Student: The target is an HTH domain protein from Campylobacter: MDPKDFLASHDIAPTALRVQIVQILSEKKCPVSYDELVEQTGANKTTIYRNIALLEEKNLIITSENNHKSFYELTDGAKAYFVCESCHKMEEISMPALSQKNVKSVLVRGLCEKCGG

The starting nanobody is: QVQLVESGGGLVQAGGSLRLSCTASGRTLNDMVVAWFRQAPGKEREFLATVNVATGKTYYMDSVKGRFTISRDKGKNTVYLQMDSLKPEDTAVYYCTARPTDDDAEEYWGQGTQVTVSS

Predicted starting complex, target first:
Amino acid sequence: MDPKDFLASHDIAPTALRVQIVQILSEKKCPVSYDELVEQTGANKTTIYRNIALLEEKNLIITSENNHKSFYELTDGAKAYFVCESCHKMEEISMPALSQKNVKSVLVRGLCEKCGG
Amino acid sequence: QVQLVESGGGLVQAGGSLRLSCTASGRTLNDMVVAWFRQAPGKEREFLATVNVATGKTYYMDSVKGRFTISRDKGKNTVYLQMDSLKPEDTAVYYCTARPTDDDAEEYWGQGTQVTVSS
């Protein structure tokens, strides 16, 4: 997916920051934290929040929460993640069988092997 | 008025190196984030690397990590992109951009510099 065309097709001006955000989210294999986006783009907190809110409004990203922190991923198909409640490590897992349709994401919470799972 | 000028592009053989410069006039880069992008004809614009000029923190996309190094010279109001182990796939127009860390409505782009990597 071309980040510039992706944004323009959803009526969002493809600023350098927005292209960076989309490209970072596209490359990562798991949801990206708010703090990672701040660090990796160099934009401050308020600027990141403003752009994330815009992308959320257009249903272009999925927001999840892990240990009171927000994580983001592009809306490009439903994905499932395991989250350790102790160390907070996230890992993509196979999508479980679900009867619900239009699922955006699945979070399975527990303890990883290191933390007693 | 703020102006960014890229330089250092040219023709190089595969495996070679180039160093691009992005120099700003009209405003200091000291409170800005500078990023490098590239675009080959008929291809998508690609974000490559960024530096927070104040802190020196950098980030690289996987496609260039380990081959490209972004650096800064605050005294010259300049950011560099050192490109090593160049491949024909790196052929593109390279752009620098600058924006304040606290504002996403204000951004500046250079006109670009051509990099051509021959096999």

Tutor: All structures and binding effects here are computational predictions, with no experimental measurements behind them.

Student: Numbering each chain sequentially, the binder's Y59 in CDR2 rests against target I24 and Q40. True or false: Y59G is predicted to cost some binding.

Tutor: False; it gains predicted binding and becomes the template. Glycine only grazes target E39 and Q40, but binder Y60 gains a backbone hydrogen bond to Q40. Binder D62 also leaves target E27, giving up a hydrogen bond but perhaps easing repulsion between two acids.

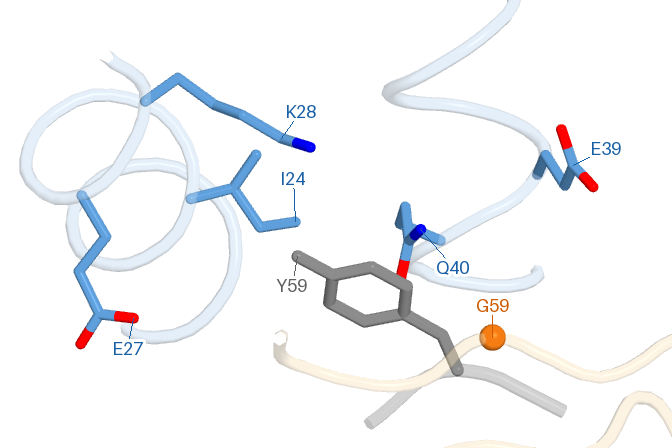
Y59G near target I24, E27 and Q40, with the old side chain gray, the new one orange and target residues blue. In every panel, a dashed line is a polar contact in that particular model; the description keeps to bonds found in a majority of the models.

Student: That glycine skims target E39 and Q40. Is the predicted effect of G59N enhancing, neutral or detrimental?

Tutor: Strongly detrimental. No reliable pose emerges. Asparagine may fit poorly here, though size alone cannot explain it, since tyrosine was accommodated.

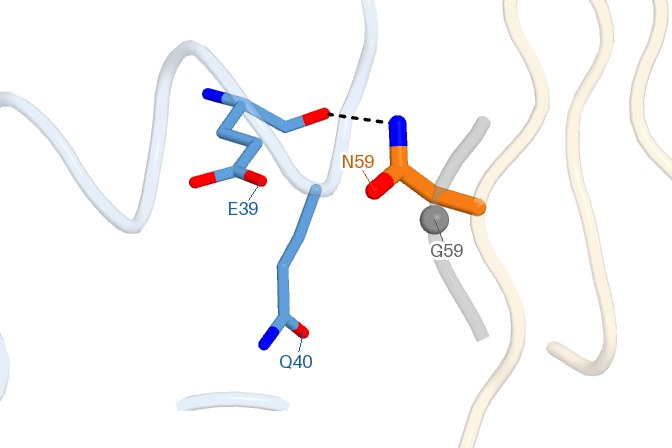
G59N beside target E39 and Q40.

Student: Binder T58 in CDR2 just brushes target E39. Does T58A raise, lower or preserve predicted binding?

Tutor: It preserves it, and the template stays. Alanine makes no lasting contact, and binder E46 comes near the like-charged target E27. The threonine probably contributes little.

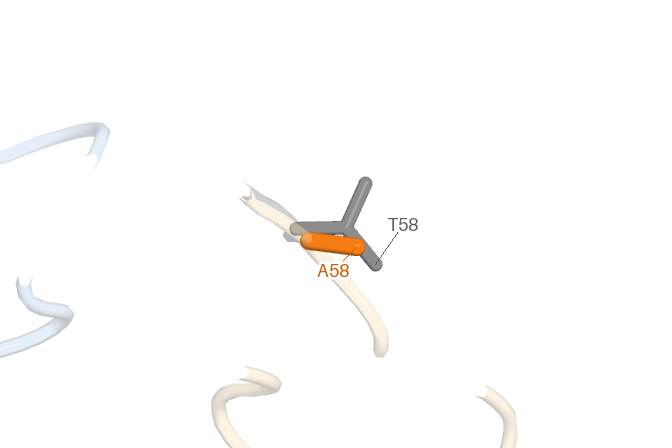
T58A, with no target residue close enough to draw.

Student: Binder D104 in CDR3 lies against target L17 and T47, forms a salt bridge with R50 and hydrogen-bonds to N51. Would D104Q hurt?

Tutor: Yes, it's predicted to hurt. Glutamine keeps only a faint contact with R50. A neutral amide cannot form the salt bridge, which likely holds the other contacts in place.

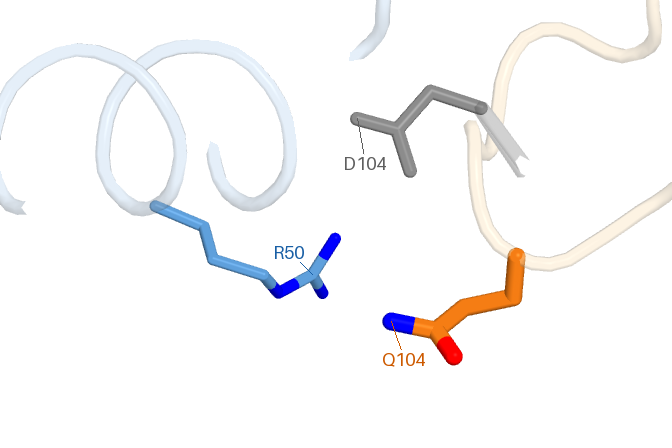
D104Q near target R50, with the old binder laid onto the new pose.

Student: Binder R99 in CDR3 leans on target L17 and hydrogen-bonds to Q20 and the T41 backbone. Is R99Q expected to enhance or reduce affinity?

Tutor: It is expected to reduce it sharply, leaving no dependable pose. Glutamine may be too short to cover L17 while reaching those polar partners.

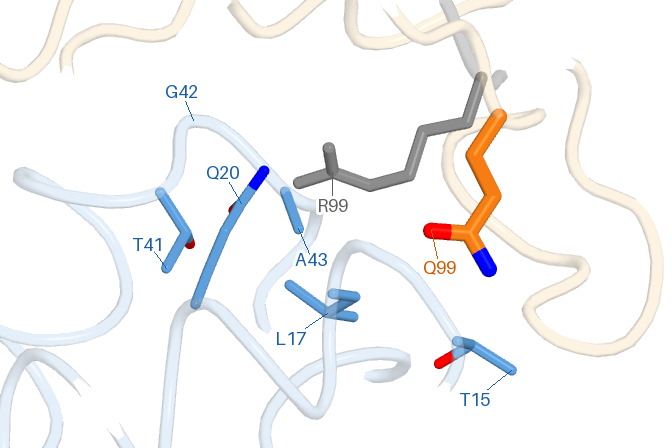
R99Q among target L17, Q20 and T41.

Student: Binder T50 in CDR2 sits against target Q40 and T41, hydrogen-bonding to the T41 backbone. True or false: T50K would cost predicted binding.

Tutor: True, a great deal is lost, and the pose becomes uncertain. A long, charged lysine probably cannot fit where a compact hydroxyl side chain meets the target backbone.

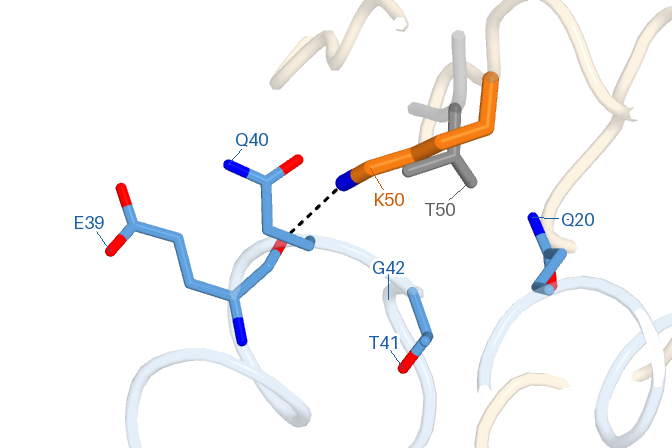
T50K near target Q40 and T41.

Student: Binder A35 in CDR1 hardly reaches target Q20. How would you classify the predicted effect of A35P?

Tutor: Enhancing, so this design becomes the template. Proline sits snugly against Q20. Its ring plausibly fills a small gap along that target helix and may also stiffen the binder's backbone.

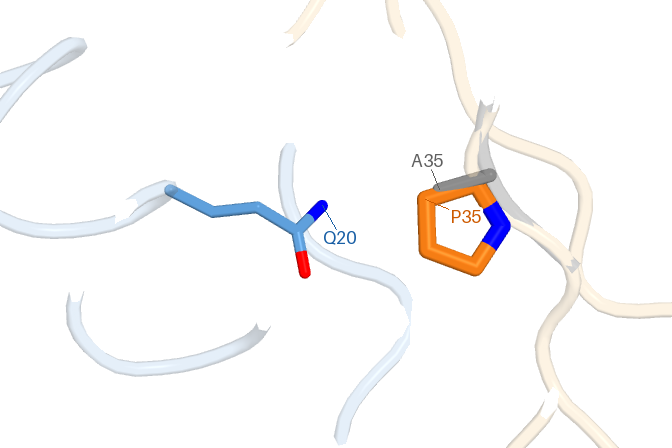
A35P beside target Q20.

Student: Binder E107 in CDR3 touches target T15 and hydrogen-bonds to the A16 backbone. Does E107L raise, lower or preserve predicted binding?

Tutor: It lowers it greatly. Leucine finds no stable contact, and binder F37 loses target V19. Backbone NH groups at a helix's start favor an acidic partner, so glutamate likely caps this helix in a way leucine cannot.

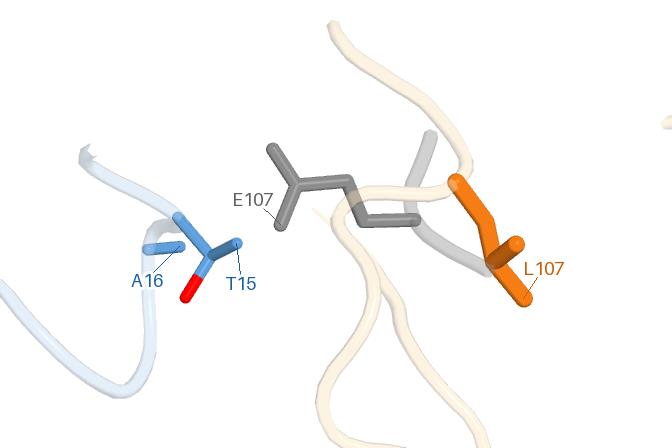
E107L near target T15 and A16.

Student: Binder T101 in CDR3 makes a backbone-to-backbone hydrogen bond with target N44. Would T101N hurt?

Tutor: No, likely no real effect, and the template stays. A backbone hydrogen bond to N44 remains, which suggests the side chain matters little.

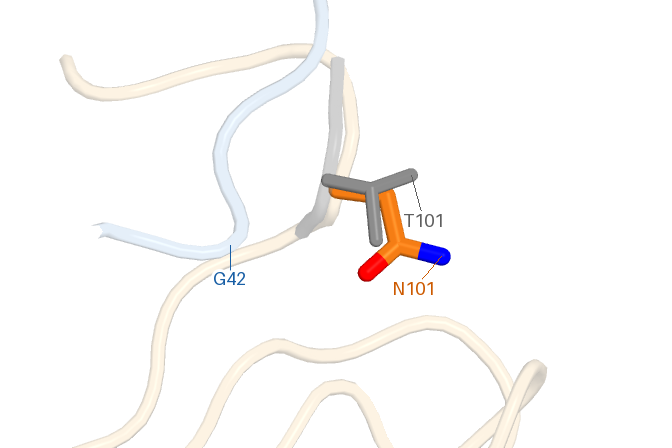
T101N near target G42.

Student: Back at binder G59, lightly touching target E39 and Q40, is G59L expected to enhance or reduce affinity?

Tutor: It is expected to reduce it severely, with no convincing pose. Leucine and asparagine both branch near the backbone and might crowd the target where tyrosine's flat ring can lie against it, but that is conjecture.

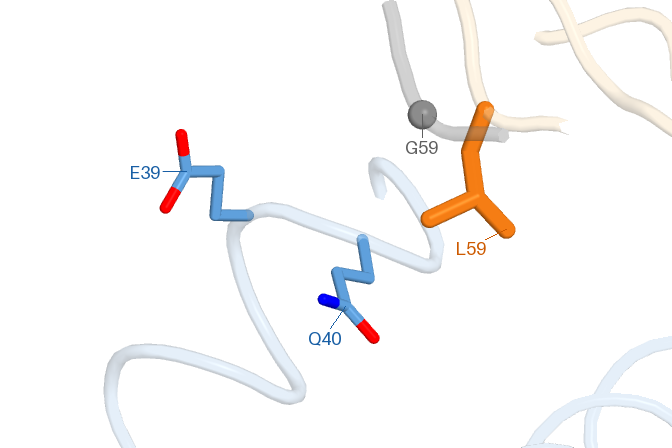
G59L beside target E39 and Q40.

Student: Binder N52 in CDR2 hydrogen-bonds to the backbone of target G42. True or false: N52F would cost predicted binding.

Tutor: True, binding is lost. Phenylalanine has no lasting contact, although binder T101 gains hydrogen bonds to the target's G42 and N44 backbones. Those apparently do not replace the amide's hold on this loop.

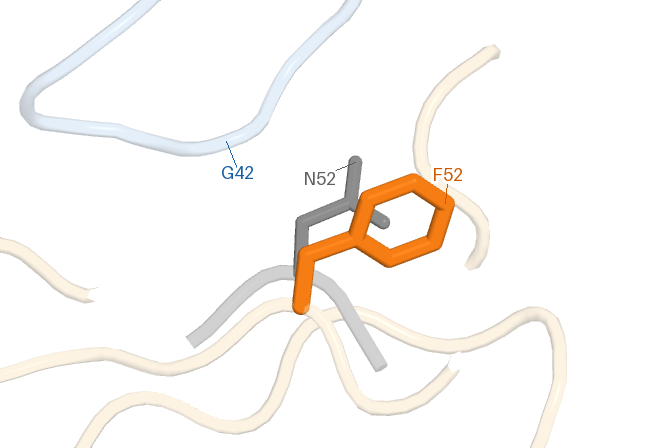
N52F near target G42.

Student: Binder P35 nestles against target Q20. Is P35N predicted to be enhancing, neutral or detrimental?

Tutor: Highly detrimental, even though asparagine hydrogen-bonds to Q20. A close nonpolar fit seems more valuable here, perhaps because burying an amide costs more than one bond repays.

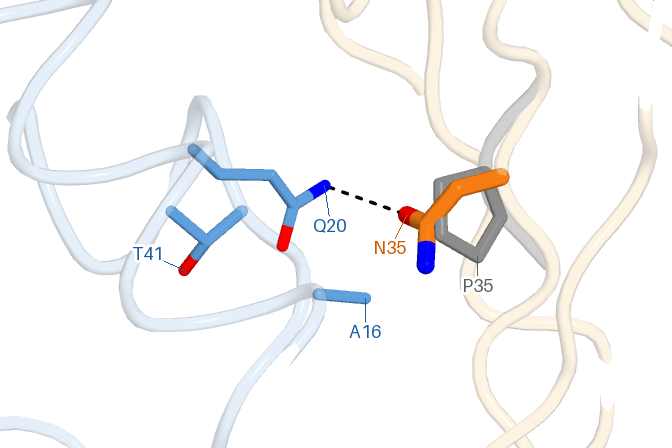
P35N among target A16, Q20 and T41.

Student: Binder D102 in CDR3 grazes target N44, T47 and R50. Does D102Q raise, lower or preserve predicted binding?

Tutor: It preserves it, and the template is unchanged. Glutamine still brushes N44 and T47, though not R50. This acid is probably too loosely engaged for its charge to matter.

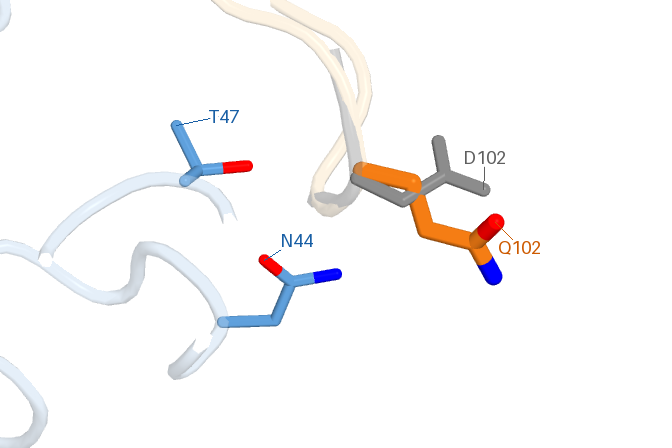
D102Q near target N44 and T47.

Student: Binder D104 still pairs with target R50 and contacts L17, T47 and N51. Would D104W hurt?

Tutor: Yes, it's predicted to hurt badly. Tryptophan only skims R50. Like glutamine it lacks the charge, and its bulk may explain the larger loss.

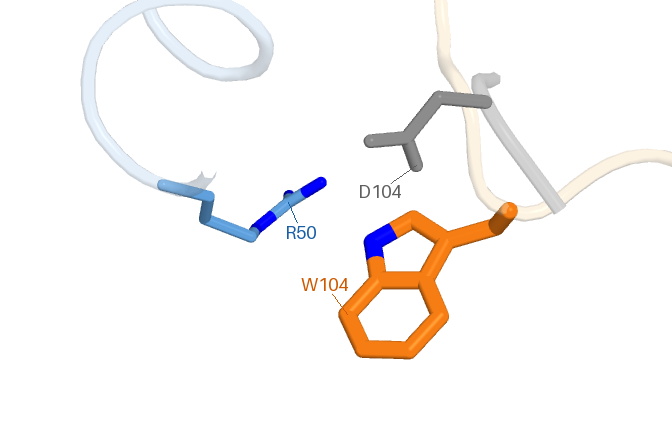
D104W near target R50, with the old binder laid onto the new pose.

Student: Binder R99 contacts target L17, Q20 and the T41 backbone. Is R99Y expected to enhance or reduce affinity?

Tutor: It is expected to enhance it, giving a new template. Tyrosine covers both target A16 and L17 and keeps a hydrogen bond to Q20. Binder T50 now bonds to the target's T41 backbone, and binder T101 makes a backbone hydrogen bond to target T47. The ring likely suits this nonpolar patch while its hydroxyl serves the polar edge.

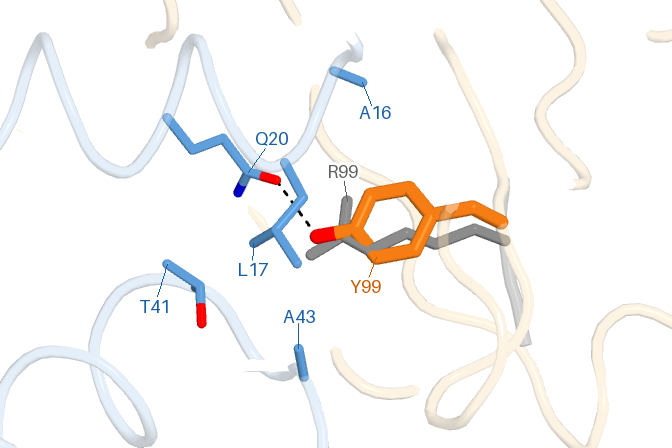
R99Y among target A16, L17, Q20 and T41.

Student: Binder D103 in CDR3 has only glancing contact with target T47 and R50. True or false: D103N would cost predicted binding.

Tutor: False; binding is retained, and the template stays. Asparagine makes the same light contacts, so this charge also seems dispensable.

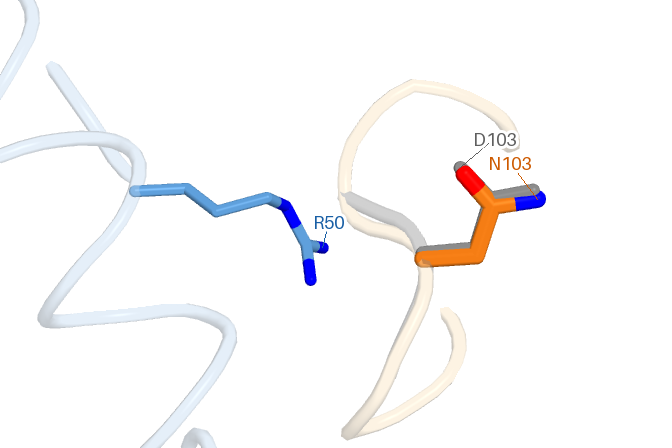
D103N near target R50.

Student: Binder Y99 covers target A16 and L17 and hydrogen-bonds to Q20. How would you classify the predicted effect of Y99Q?

Tutor: Strongly detrimental. Glutamine scarcely reaches any of the three. Arginine and tyrosine both offer a long body with a polar tip, which suggests that reach matters more than charge.

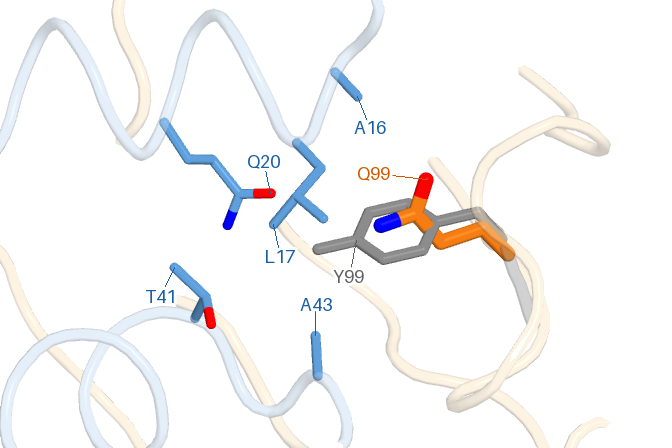
Y99Q among target A16, L17 and Q20.

Student: Binder D104 holds target R50 and N51 while resting on L17 and T47. Does D104E raise, lower or preserve predicted binding?

Tutor: It preserves it, so the template keeps aspartate. Glutamate retains all those interactions, though binder W109 loses target A16. Together with the glutamine and tryptophan results, this points to negative charge as the requirement.

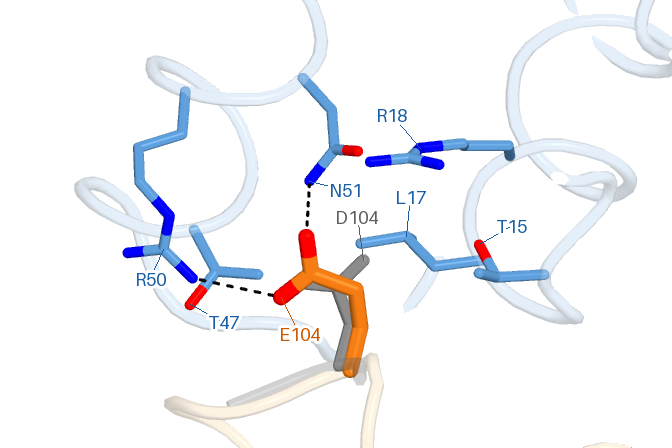
D104E among target L17, T47, R50 and N51.

Student: Binder G59 makes only faint contact with target E39 and Q40. Would restoring tyrosine with G59Y hurt?

Tutor: No, likely no real effect, and the template keeps glycine. Tyrosine rests on target I24 and Q40 and hydrogen-bonds to E27 and K28. However, binder D62 returns beside target E27, and the bonds from binder T50 and Y60 to target T41 and Q40 disappear. These changes may cancel, so glycine's earlier advantage seems to depend on the rest of the binder.

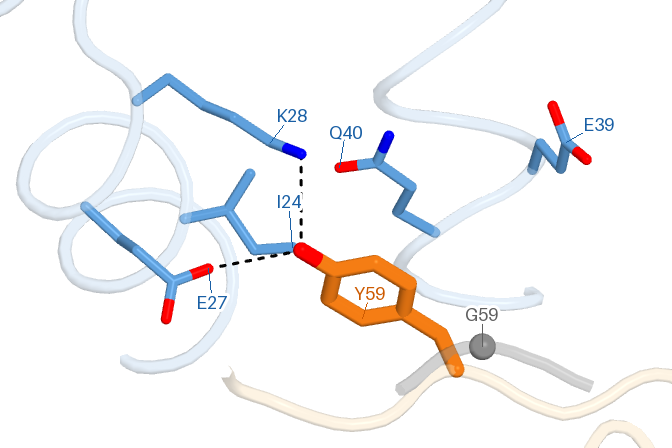
G59Y among target I24, E27, K28 and Q40.

Student: Which design is best overall?

Tutor: The one carrying A35P, Y59G and R99Y. It is predicted to bind far better than the start, with a confidently modelled interface. Its sequence is: QVQLVESGGGLVQAGGSLRLSCTASGRTLNDMVVPWFRQAPGKEREFLATVNVATGKTGYMDSVKGRFTISRDKGKNTVYLQMDSLKPEDTAVYYCTAYPTDDDAEEYWGQGTQVTVSS

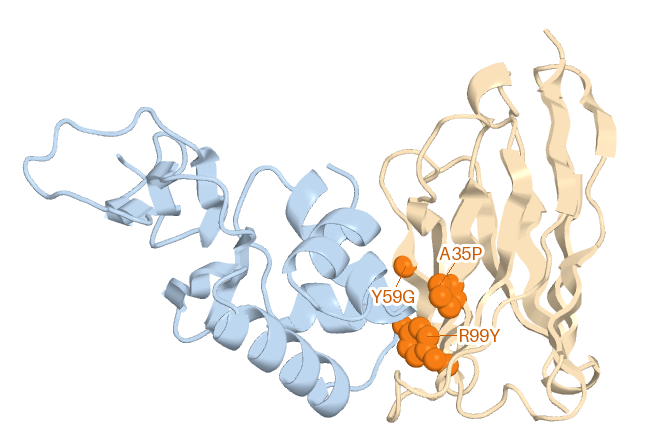
The final complex, with the target pale blue, the binder pale orange and side chains that differ from the start as orange spheres.

Student: What does this target want from a binder?

Tutor: On the target helix bearing A16, L17 and Q20, the predictions favor close packing: proline at binder position 35 and a long, polar-tipped side chain at 99, with tyrosine the best tried. Binder F37, F47, M61 and W109 also lie along this helix, though no edit tests them.

The predictions also favor an acid at binder 104 for target R50, glutamate at 107 for the A16 backbone, and compact hydrogen-bonding residues at 50 and 52 for the T41 and G42 backbones. Binder 59 takes glycine or tyrosine, while 58 and 101 to 103 tolerate the mild edits tried.

They disfavor asparagine or leucine at binder 59, asparagine at 35, glutamine at 99, bulky replacements at 50 or 52, and loss of the acid at 104 or 107.